# Substitutions in a nanobody against a Rotaria pentatricopeptide repeat protein

The target is a pentatricopeptide repeat-containing protein from Rotaria, possibly a single domain of it.

Target sequence: MLLFKINSYSIYRFQRLVSLYQKNNEILSISSSMKLNAALKKLLDSKQYKEALDLFDQKFEICTDFTIDMAIKACTMSNDYKRGFNIQKRLSSNSLNNPFIQVSLIRLYMQYGDVDSATRLFSSTAKKSNYIYTAMFKG

Starting nanobody, numbered sequentially along the chain: QLQLVESGGGLVQAGGSMRLSCAASGTFEIILMGWHRQAPGKQRELVAKIFPKSITYDDSVKGRFTISRDNTKNTVYLQMNSLKVEDTAVYYCAAATLDNPVENYWGQGTQVTVSS

The predicted pose of the binder on its target:
């Protein structure tokens, strides 16, 4: 039912946020990032990795670290290593220091077979979480 | 609600050409547009789709059909050249939106008939 895809709770929540913060592009930008994240998650859950990565590339300027992490995971799952490495080159220092992004990059390199790059990334992380160790040993 | 209106169908001789148009109306952000077709007694099948960075064609139409999109009008086109009798079908416009990126919205369809 196409009408039920625009669920009333999501519309009500969005309208309420807009009315509380009837301001500027900052509020609209945050809403656009949330919509992008939701769309990418739906595409990944449906295993439509190419579509997710194409949308990511089109909307890069409003991506958050959560968006970037999903895109790197999509690259690993679809064996699109060239795009994954290009995403890494485009990341800010803050995003590169995000542990979740670091784990996803390690998994990308390990699956590609570039153990040296994965090891350098592993060695450079400030905190060694179970997720980082798991990424190294699964590869 | 997103509405899709196809136009341009009709009767054409084999070897001929035809151009289909589909205009989308509504306030939704459209991220994917495309064409599917359904021949008598067959399931609806993808013909072509256009996404921001990619175009996909069914193998049976590669080199003969061209999909294009006018983003300023939210309109997608299908240029069909070197038409064959096997291309006879109802052609449906499809679109996906940012809020519903997995499932398509559909037009009512336009008949394309290729006579020998």
């Amino acid at each position: 039912m196409l009408l039920f895809k625009i669920n009333s709770y999501s519309i009500y929540r969005f309208q309420r946020l807009v009315s509380l913060y009837q301001k500027n592009n900052e509020i609209l930008s945050i809403s656009s990032s949330m919509k992008l994240n939701a769309a990418l998650k739906k595409l990944l859950d449906s295993k439509q990795y190419k579509e997710a990565l194409d949308l990511f590339d089109q909307k890069f300027e409003i991506c958050t670290d959560f968006t970037i992490d999903m895109a790197i995971k999509a690259c690993t799952m679809s064996n699109d290593y060239k795009r994954g490495f290009n995403i890494q080159k485009r990341l800010s220092s803050n995003s590169l220091n995000n542990p979740f992004i670091q784990v996803s990059l390690i998994r990308l390199y390990m699956q590609y077979g570039d153990v040296d790059s994965a090891t350098r990334l592993f060695s450079s992380t400030a905190k060694k979480s179970n997720y980082i160790y798991t990424a190294m040993f699964k590869g | 609600q997103l509405q899709l209106v196809e136009s341009g169908g009709g009767l054409v001789q084999a070897g001929g050409s035809m151009r289909l148009s589909c205009a989308a109306s509504g306030t939704f952000e459209i991220i994917l547009m495309g064409w599917h077709r359904q021949a008598p007694g067959k399931q609806r099948e993808l013909v072509a789709k256009i996404f921001p960075k990619s175009i996909t064609y069914d193998d049976s139409v590669k080199g003969r059909f061209t999909i294009s999109r006018d983003n300023t009008k939210n309109t997608v086109y299908l240029q069909m050249n070197s038409l064959k009798v096997e291309d006879t079908a109802v052609y449906y416009c499809a679109a996906a939106t940012l809020d519903n990126p997995v499932e398509n919205y559909w037009g009512q369809g336009t008949q394309v008939t290729v006579s020998s």

All structures and binding effects described here are computed predictions, not laboratory measurements.

## 1. D99E

D99 lies in the binder's CDR3 loop. The starting design has no reliably modelled position on the target, so its contacts are unknown. What does lengthening this acidic side chain by one carbon do?

Result: D99E is predicted to strengthen binding, and the variant becomes the parent sequence. The nanobody now takes a defined position, with a backbone hydrogen bond between E99 and target K42. Glutamate's longer reach may suit this lysine-rich surface, though a backbone bond alone does not explain the gain.

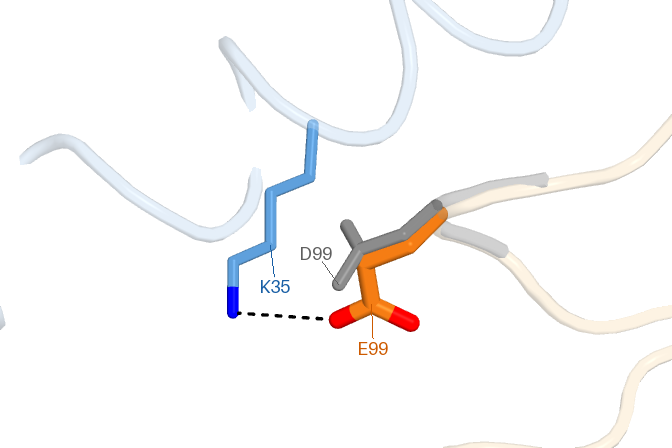
D99E is shown with target K35, with the old side chain in gray, the new one in orange and the target in blue. Dashes in these pictures mark polar contacts in a single prediction; some don't hold up in repeat predictions, and the text doesn't count them.

## 2. E99K

Binder E99 has a backbone hydrogen bond to target K42. What happens when lysine reverses its charge?

Result: The variant is expected to be a much weaker binder than the parent sequence, and it cannot be placed on the target with confidence. Repulsion from target K35 and K42 is a plausible cause.

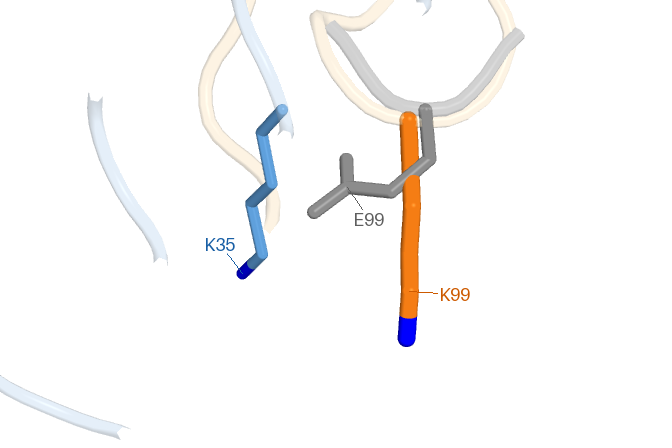
E99K is shown with target K35.

## 3. E29W

In CDR1, binder E29 forms a salt bridge with target K59. How does a large aromatic tryptophan fare in its place?

Result: Binding is predicted to weaken greatly, and no dependable complex emerges. Tryptophan cannot pair charges with the lysine, and its bulk may also be hard to accommodate.

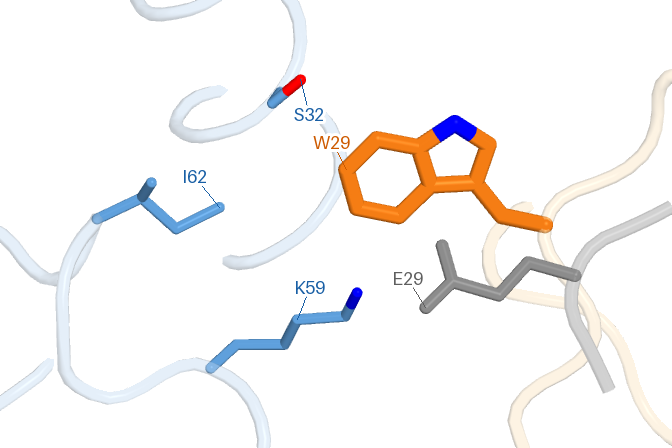
E29W appears with target S32, K59 and I62.

## 4. S54Y and V102F

Binder S54, in CDR2, hydrogen-bonds to target K50 and D54. Binder V102, in CDR3, rests against target K42, L43 and S46. What follows when both become aromatic?

Result: This variant is predicted to bind far worse, with its placement uncertain. Either ring could crowd a site that fits a smaller residue, but the two effects cannot be separated.

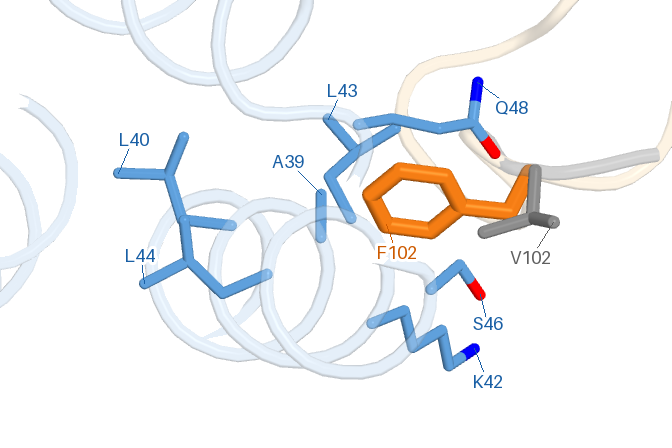
V102F is drawn among target residues including K42, L43, S46 and Q48.

## 5. F51H

Binder F51, in CDR2, lies against target D54. What is the effect of histidine, a smaller and more polar ring?

Result: F51H is predicted to weaken binding sharply, leaving no trustworthy contacts to inspect. A ring alone seems insufficient, and the size or nonpolar face of phenylalanine may be what counts.

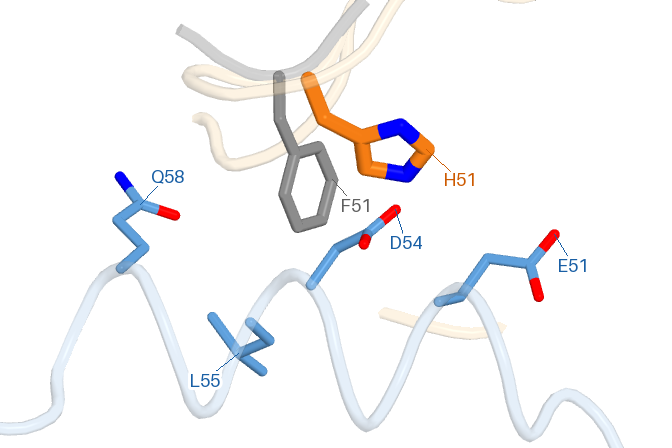
F51H is shown with target E51, D54, L55 and Q58.

## 6. S54R

Binder S54 makes hydrogen bonds to target K50 and D54. How does a long, positively charged arginine compare?

Result: The variant is predicted to bind about as well as the parent sequence, which stays as it is. R54 lies against target D54 and forms a salt bridge with it, but the bond to target K50 is gone. Gain and loss may roughly cancel.

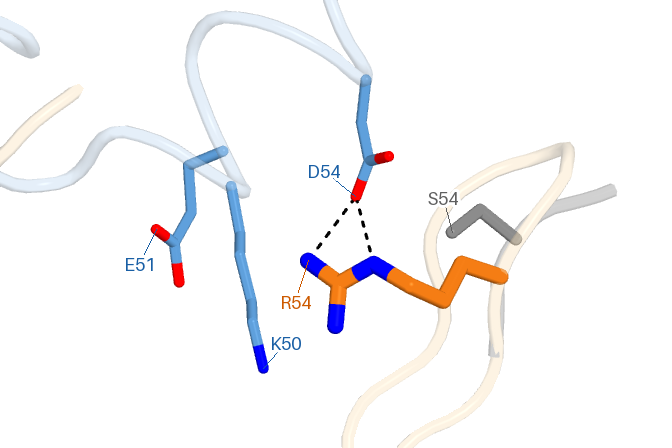
S54R appears with target K50, E51 and D54.

## 7. F51Q

The ring of binder F51 contacts target D54. What happens with glutamine, which is flexible and can form hydrogen bonds?

Result: The variant is expected to be a weaker binder, and its position on the target is unresolved. A polar amide probably cannot replace the broad packing surface of the ring.

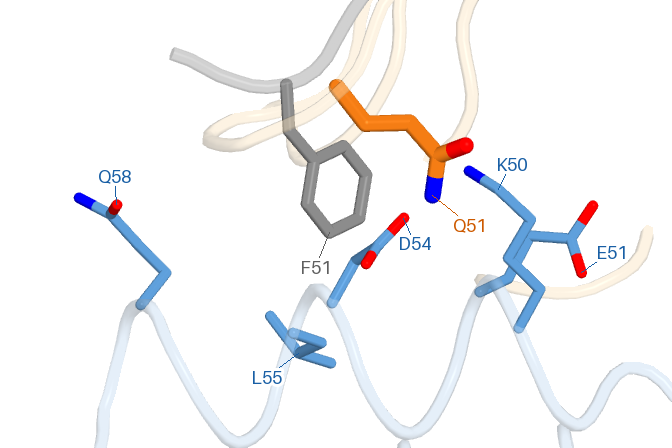
F51Q is drawn with target K50, E51, D54, L55 and Q58.

## 8. V102L

Binder V102 sits against target K42, L43 and S46. Leucine is also nonpolar and has one more carbon. Does the difference matter?

Result: V102L is predicted to bind much worse, with no clear docking arrangement. The site may need valine's compact shape, which branches close to the backbone, as well as its nonpolar character.

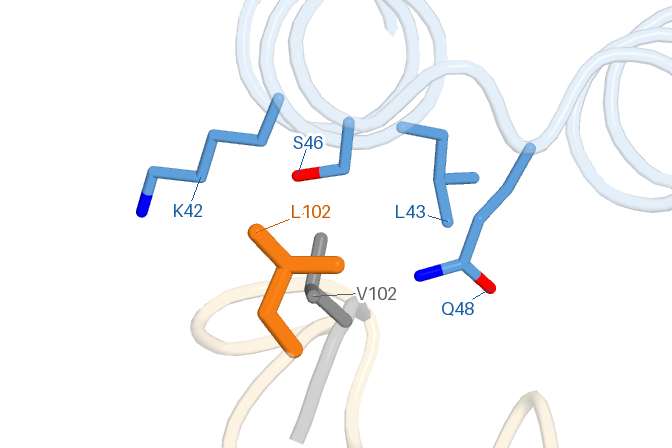
V102L is shown with target K42, L43, S46 and Q48.

## 9. P101S

In CDR3, binder P101 nestles against target A39, K42 and L43. What does a small, polar serine do here?

Result: The substitution is predicted to weaken binding greatly, and the modelled complex becomes unreliable. Proline offers a nonpolar ring and restricts the backbone, so serine may cost both packing and loop shape.

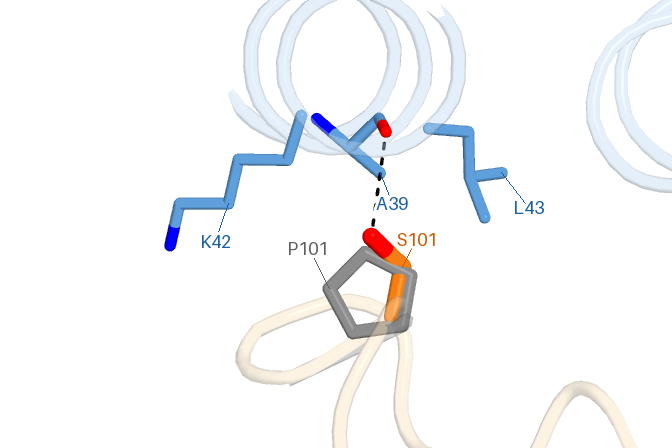
P101S appears with target A39, K42 and L43.

## 10. E99L

Binder E99 is linked to target K42 by a backbone hydrogen bond. How does leucine, similar in size but uncharged, perform?

Result: A much weaker binder is expected, with no settled position on the target. Leucine could in principle keep a backbone bond, so the side chain appears to matter. Together with aspartate and lysine, it suggests a need for both negative charge and reach.

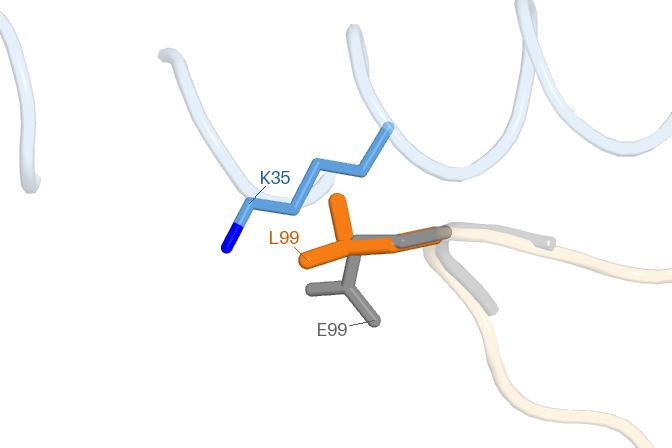
E99L is drawn with target K35.

## 11. F51N

Binder F51 presses on target D54. What comes of exchanging its ring for the short amide of asparagine?

Result: F51N is predicted to bind far worse, and its contacts cannot be assigned. As with histidine and glutamine, lost nonpolar surface is a likely reason.

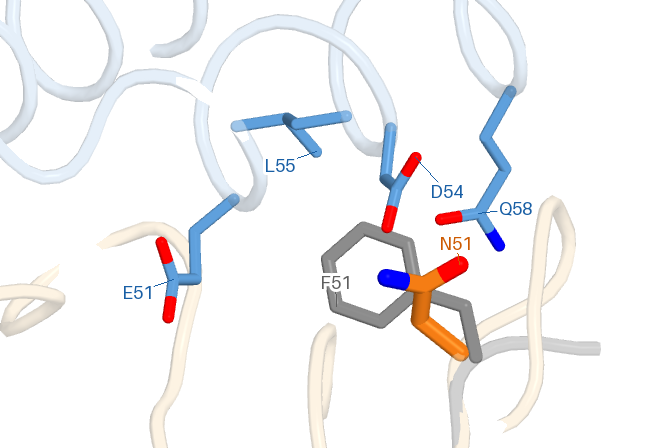
F51N is shown with target E51, D54, L55 and Q58.

## 12. S54R and P101F

Binder S54 hydrogen-bonds to target K50 and D54, while binder P101 touches target A39, K42 and L43. How do arginine and phenylalanine fare together at these positions?

Result: The pair is predicted to weaken binding severely, and no reliable arrangement is found. Since S54R alone changes little in the same parent sequence, P101F is the probable cause. Like serine, phenylalanine lacks proline's compact, backbone-restraining ring.

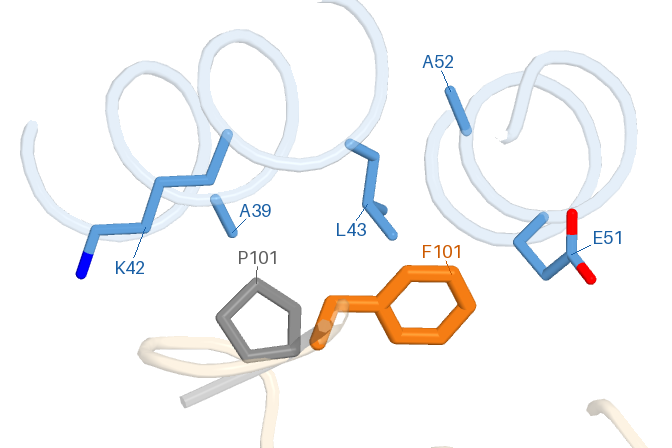
P101F appears with target A39, K42, L43, E51 and A52.

## 13. V102S

Binder V102 meets target K42, L43 and S46. What if it becomes serine, which is smaller and carries a hydroxyl?

Result: This variant is expected to be a far weaker binder, and where it would sit is unclear. Serine probably cannot reproduce the packing of valine's methyl groups against target L43 and the carbon chain of target K42.

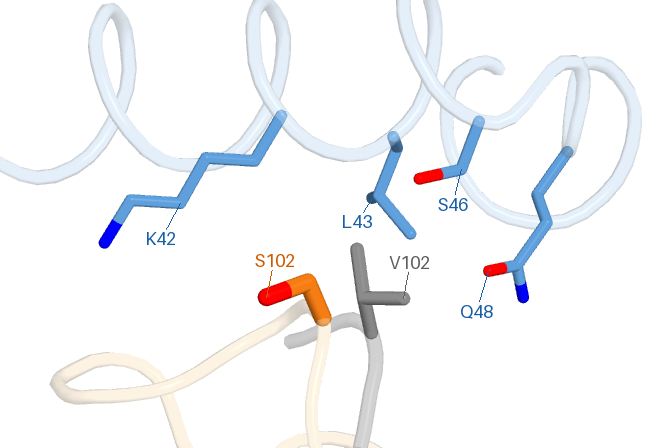
V102S is drawn with target K42, L43, S46 and Q48.

## 14. V102G

Glycine removes the side chain with which binder V102 touches target K42, L43 and S46. How does the design respond?

Result: V102G is predicted to bind much worse, again without a well-defined complex. Lost packing and a more flexible CDR3 could both contribute.

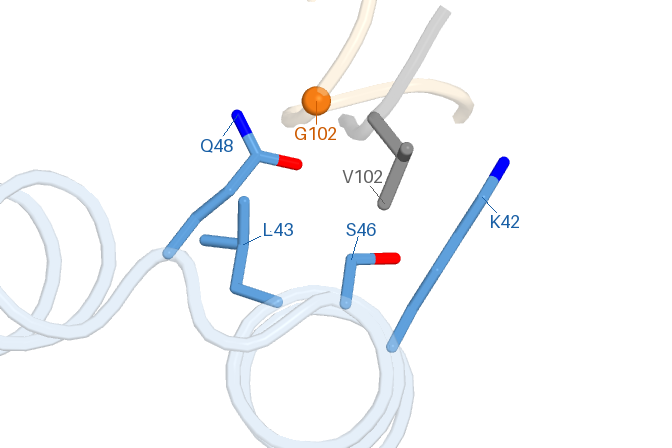
V102G is shown with target K42, L43, S46 and Q48.

## 15. P52L

In CDR2, binder P52 contacts target Q58. What does leucine, with a longer side chain and a freer backbone, do here?

Result: The variant is expected to be a stronger binder and becomes the parent sequence, carrying D99E and P52L. L52 touches target D54 and L55 as well as Q58. Binder I31 loses its contact with target L55, and binder S54 loses its hydrogen bond to target D54. Leucine's wider coverage of the target helix apparently outweighs these losses.

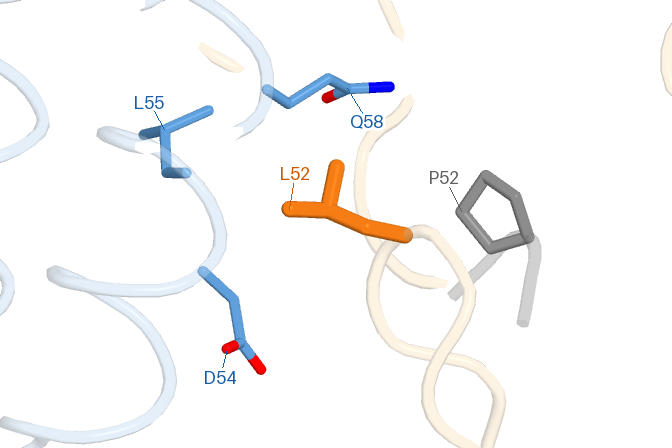
P52L appears with target D54, L55 and Q58.

## 16. F51I and L52P

Binder F51 now lies against target E51 and D54, and binder L52 against target D54, L55 and Q58. What happens when position 51 takes isoleucine and position 52 returns to proline?

Result: Together, these substitutions are predicted to weaken binding greatly. I51 touches only target D54, and P52 only target Q58. Binder I31 regains target L55 and binder L98 reaches target L36, but this seems not to offset the reduced CDR2 packing. How much of the loss belongs to each substitution is unclear.

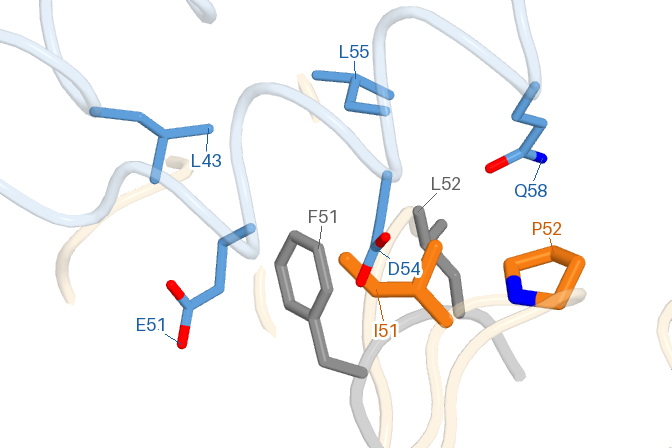
F51I and L52P are drawn with target L43, E51, D54, L55 and Q58.

## 17. L32Q and S54R

Binder L32, in CDR1, has no persistent contact with the target, and binder S54 now hydrogen-bonds only to target K50. What is the effect of glutamine at 32 combined with arginine at 54?

Result: The variant is predicted to bind better, and both substitutions join the parent sequence. R54 forms a salt bridge with target D54, although it also approaches the positive charge of target R83. Q32 makes no lasting target contact, while binder L98 gains one with target K59.

Arginine may help more than in variant 6 because serine has already lost its bond to target D54, or Q32 may act indirectly on the loops. Neither substitution is tested alone in this background, so neither can take the credit.

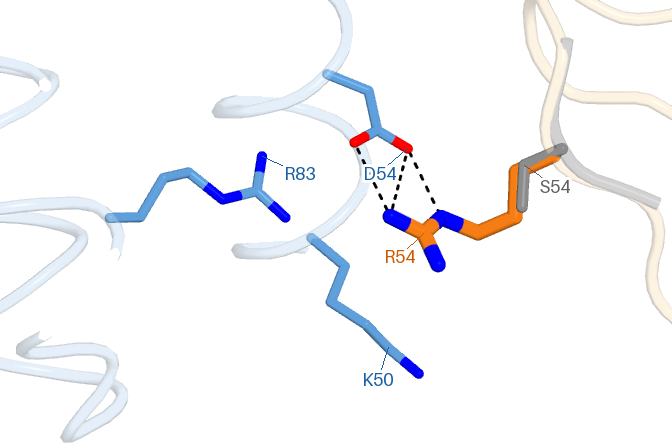
S54R is shown with target K50, D54 and R83.

## 18. L52F

Binder L52 spans target D54, L55 and Q58. How does the larger, flatter phenylalanine compare?

Result: L52F is predicted to weaken binding, so leucine stays. F52 keeps target L55 and Q58 but loses target D54. Binder F51 gains a contact with target L55, while binder L98 loses target K59. The rigid ring may fit the helix less well and shift the packing around it.

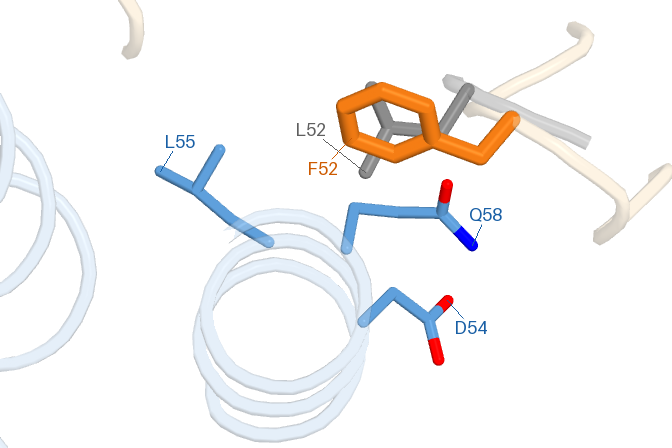
L52F appears with target D54, L55 and Q58.

## What this target wants from a binder

The best design is variant 17, which carries L32Q, P52L, S54R and D99E. It has a confidently modelled interface and is predicted to bind far better than the starting nanobody.

Final sequence: QLQLVESGGGLVQAGGSMRLSCAASGTFEIIQMGWHRQAPGKQRELVAKIFLKRITYDDSVKGRFTISRDNTKNTVYLQMNSLKVEDTAVYYCAAATLENPVENYWGQGTQVTVSS

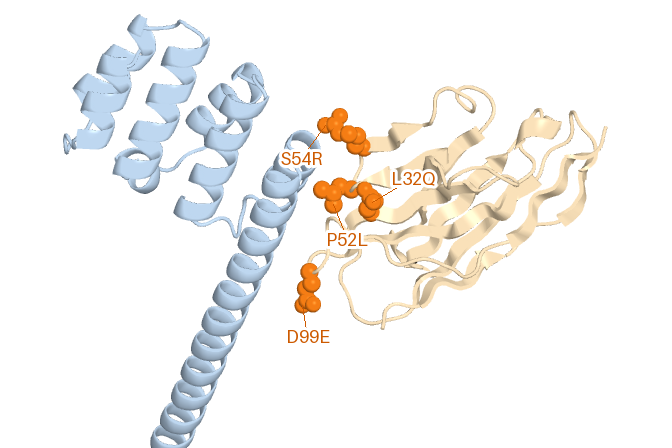
The whole final complex is shown with the target in pale blue, the binder in pale orange and the side chains that differ from the start as orange spheres.

The predictions favor closely fitted nonpolar side chains against a mostly helical site. In CDR3, binder P101 and V102 together cover target A39, K42, L43 and S46, and both are preferred to every replacement tried. In CDR2, phenylalanine at 51 and leucine at 52 are favored against target E51, D54, L55 and Q58. Binder L98 adds contacts with target A39, L55 and K59, though no alternative is tested there.

Around this packing, the predictions favor complementary charges. In the final model, binder E29 pairs with target K59, and binder E99 forms a salt bridge with target K35 alongside its backbone bond to target K42. Binder K49, never varied, pairs with target E51. Binder R54 pairs with target D54, but a predicted gain appears only when it arrives with L32Q in a binder that already has L52.

The predictions argue against giving up glutamate at binder position 29 or 99, placing polar residues at 51, enlarging 52 to phenylalanine, or replacing P101 or V102. At 102, even the modest step from valine to leucine carries a large predicted cost, which suggests that a side chain must match this surface in shape as well as chemistry.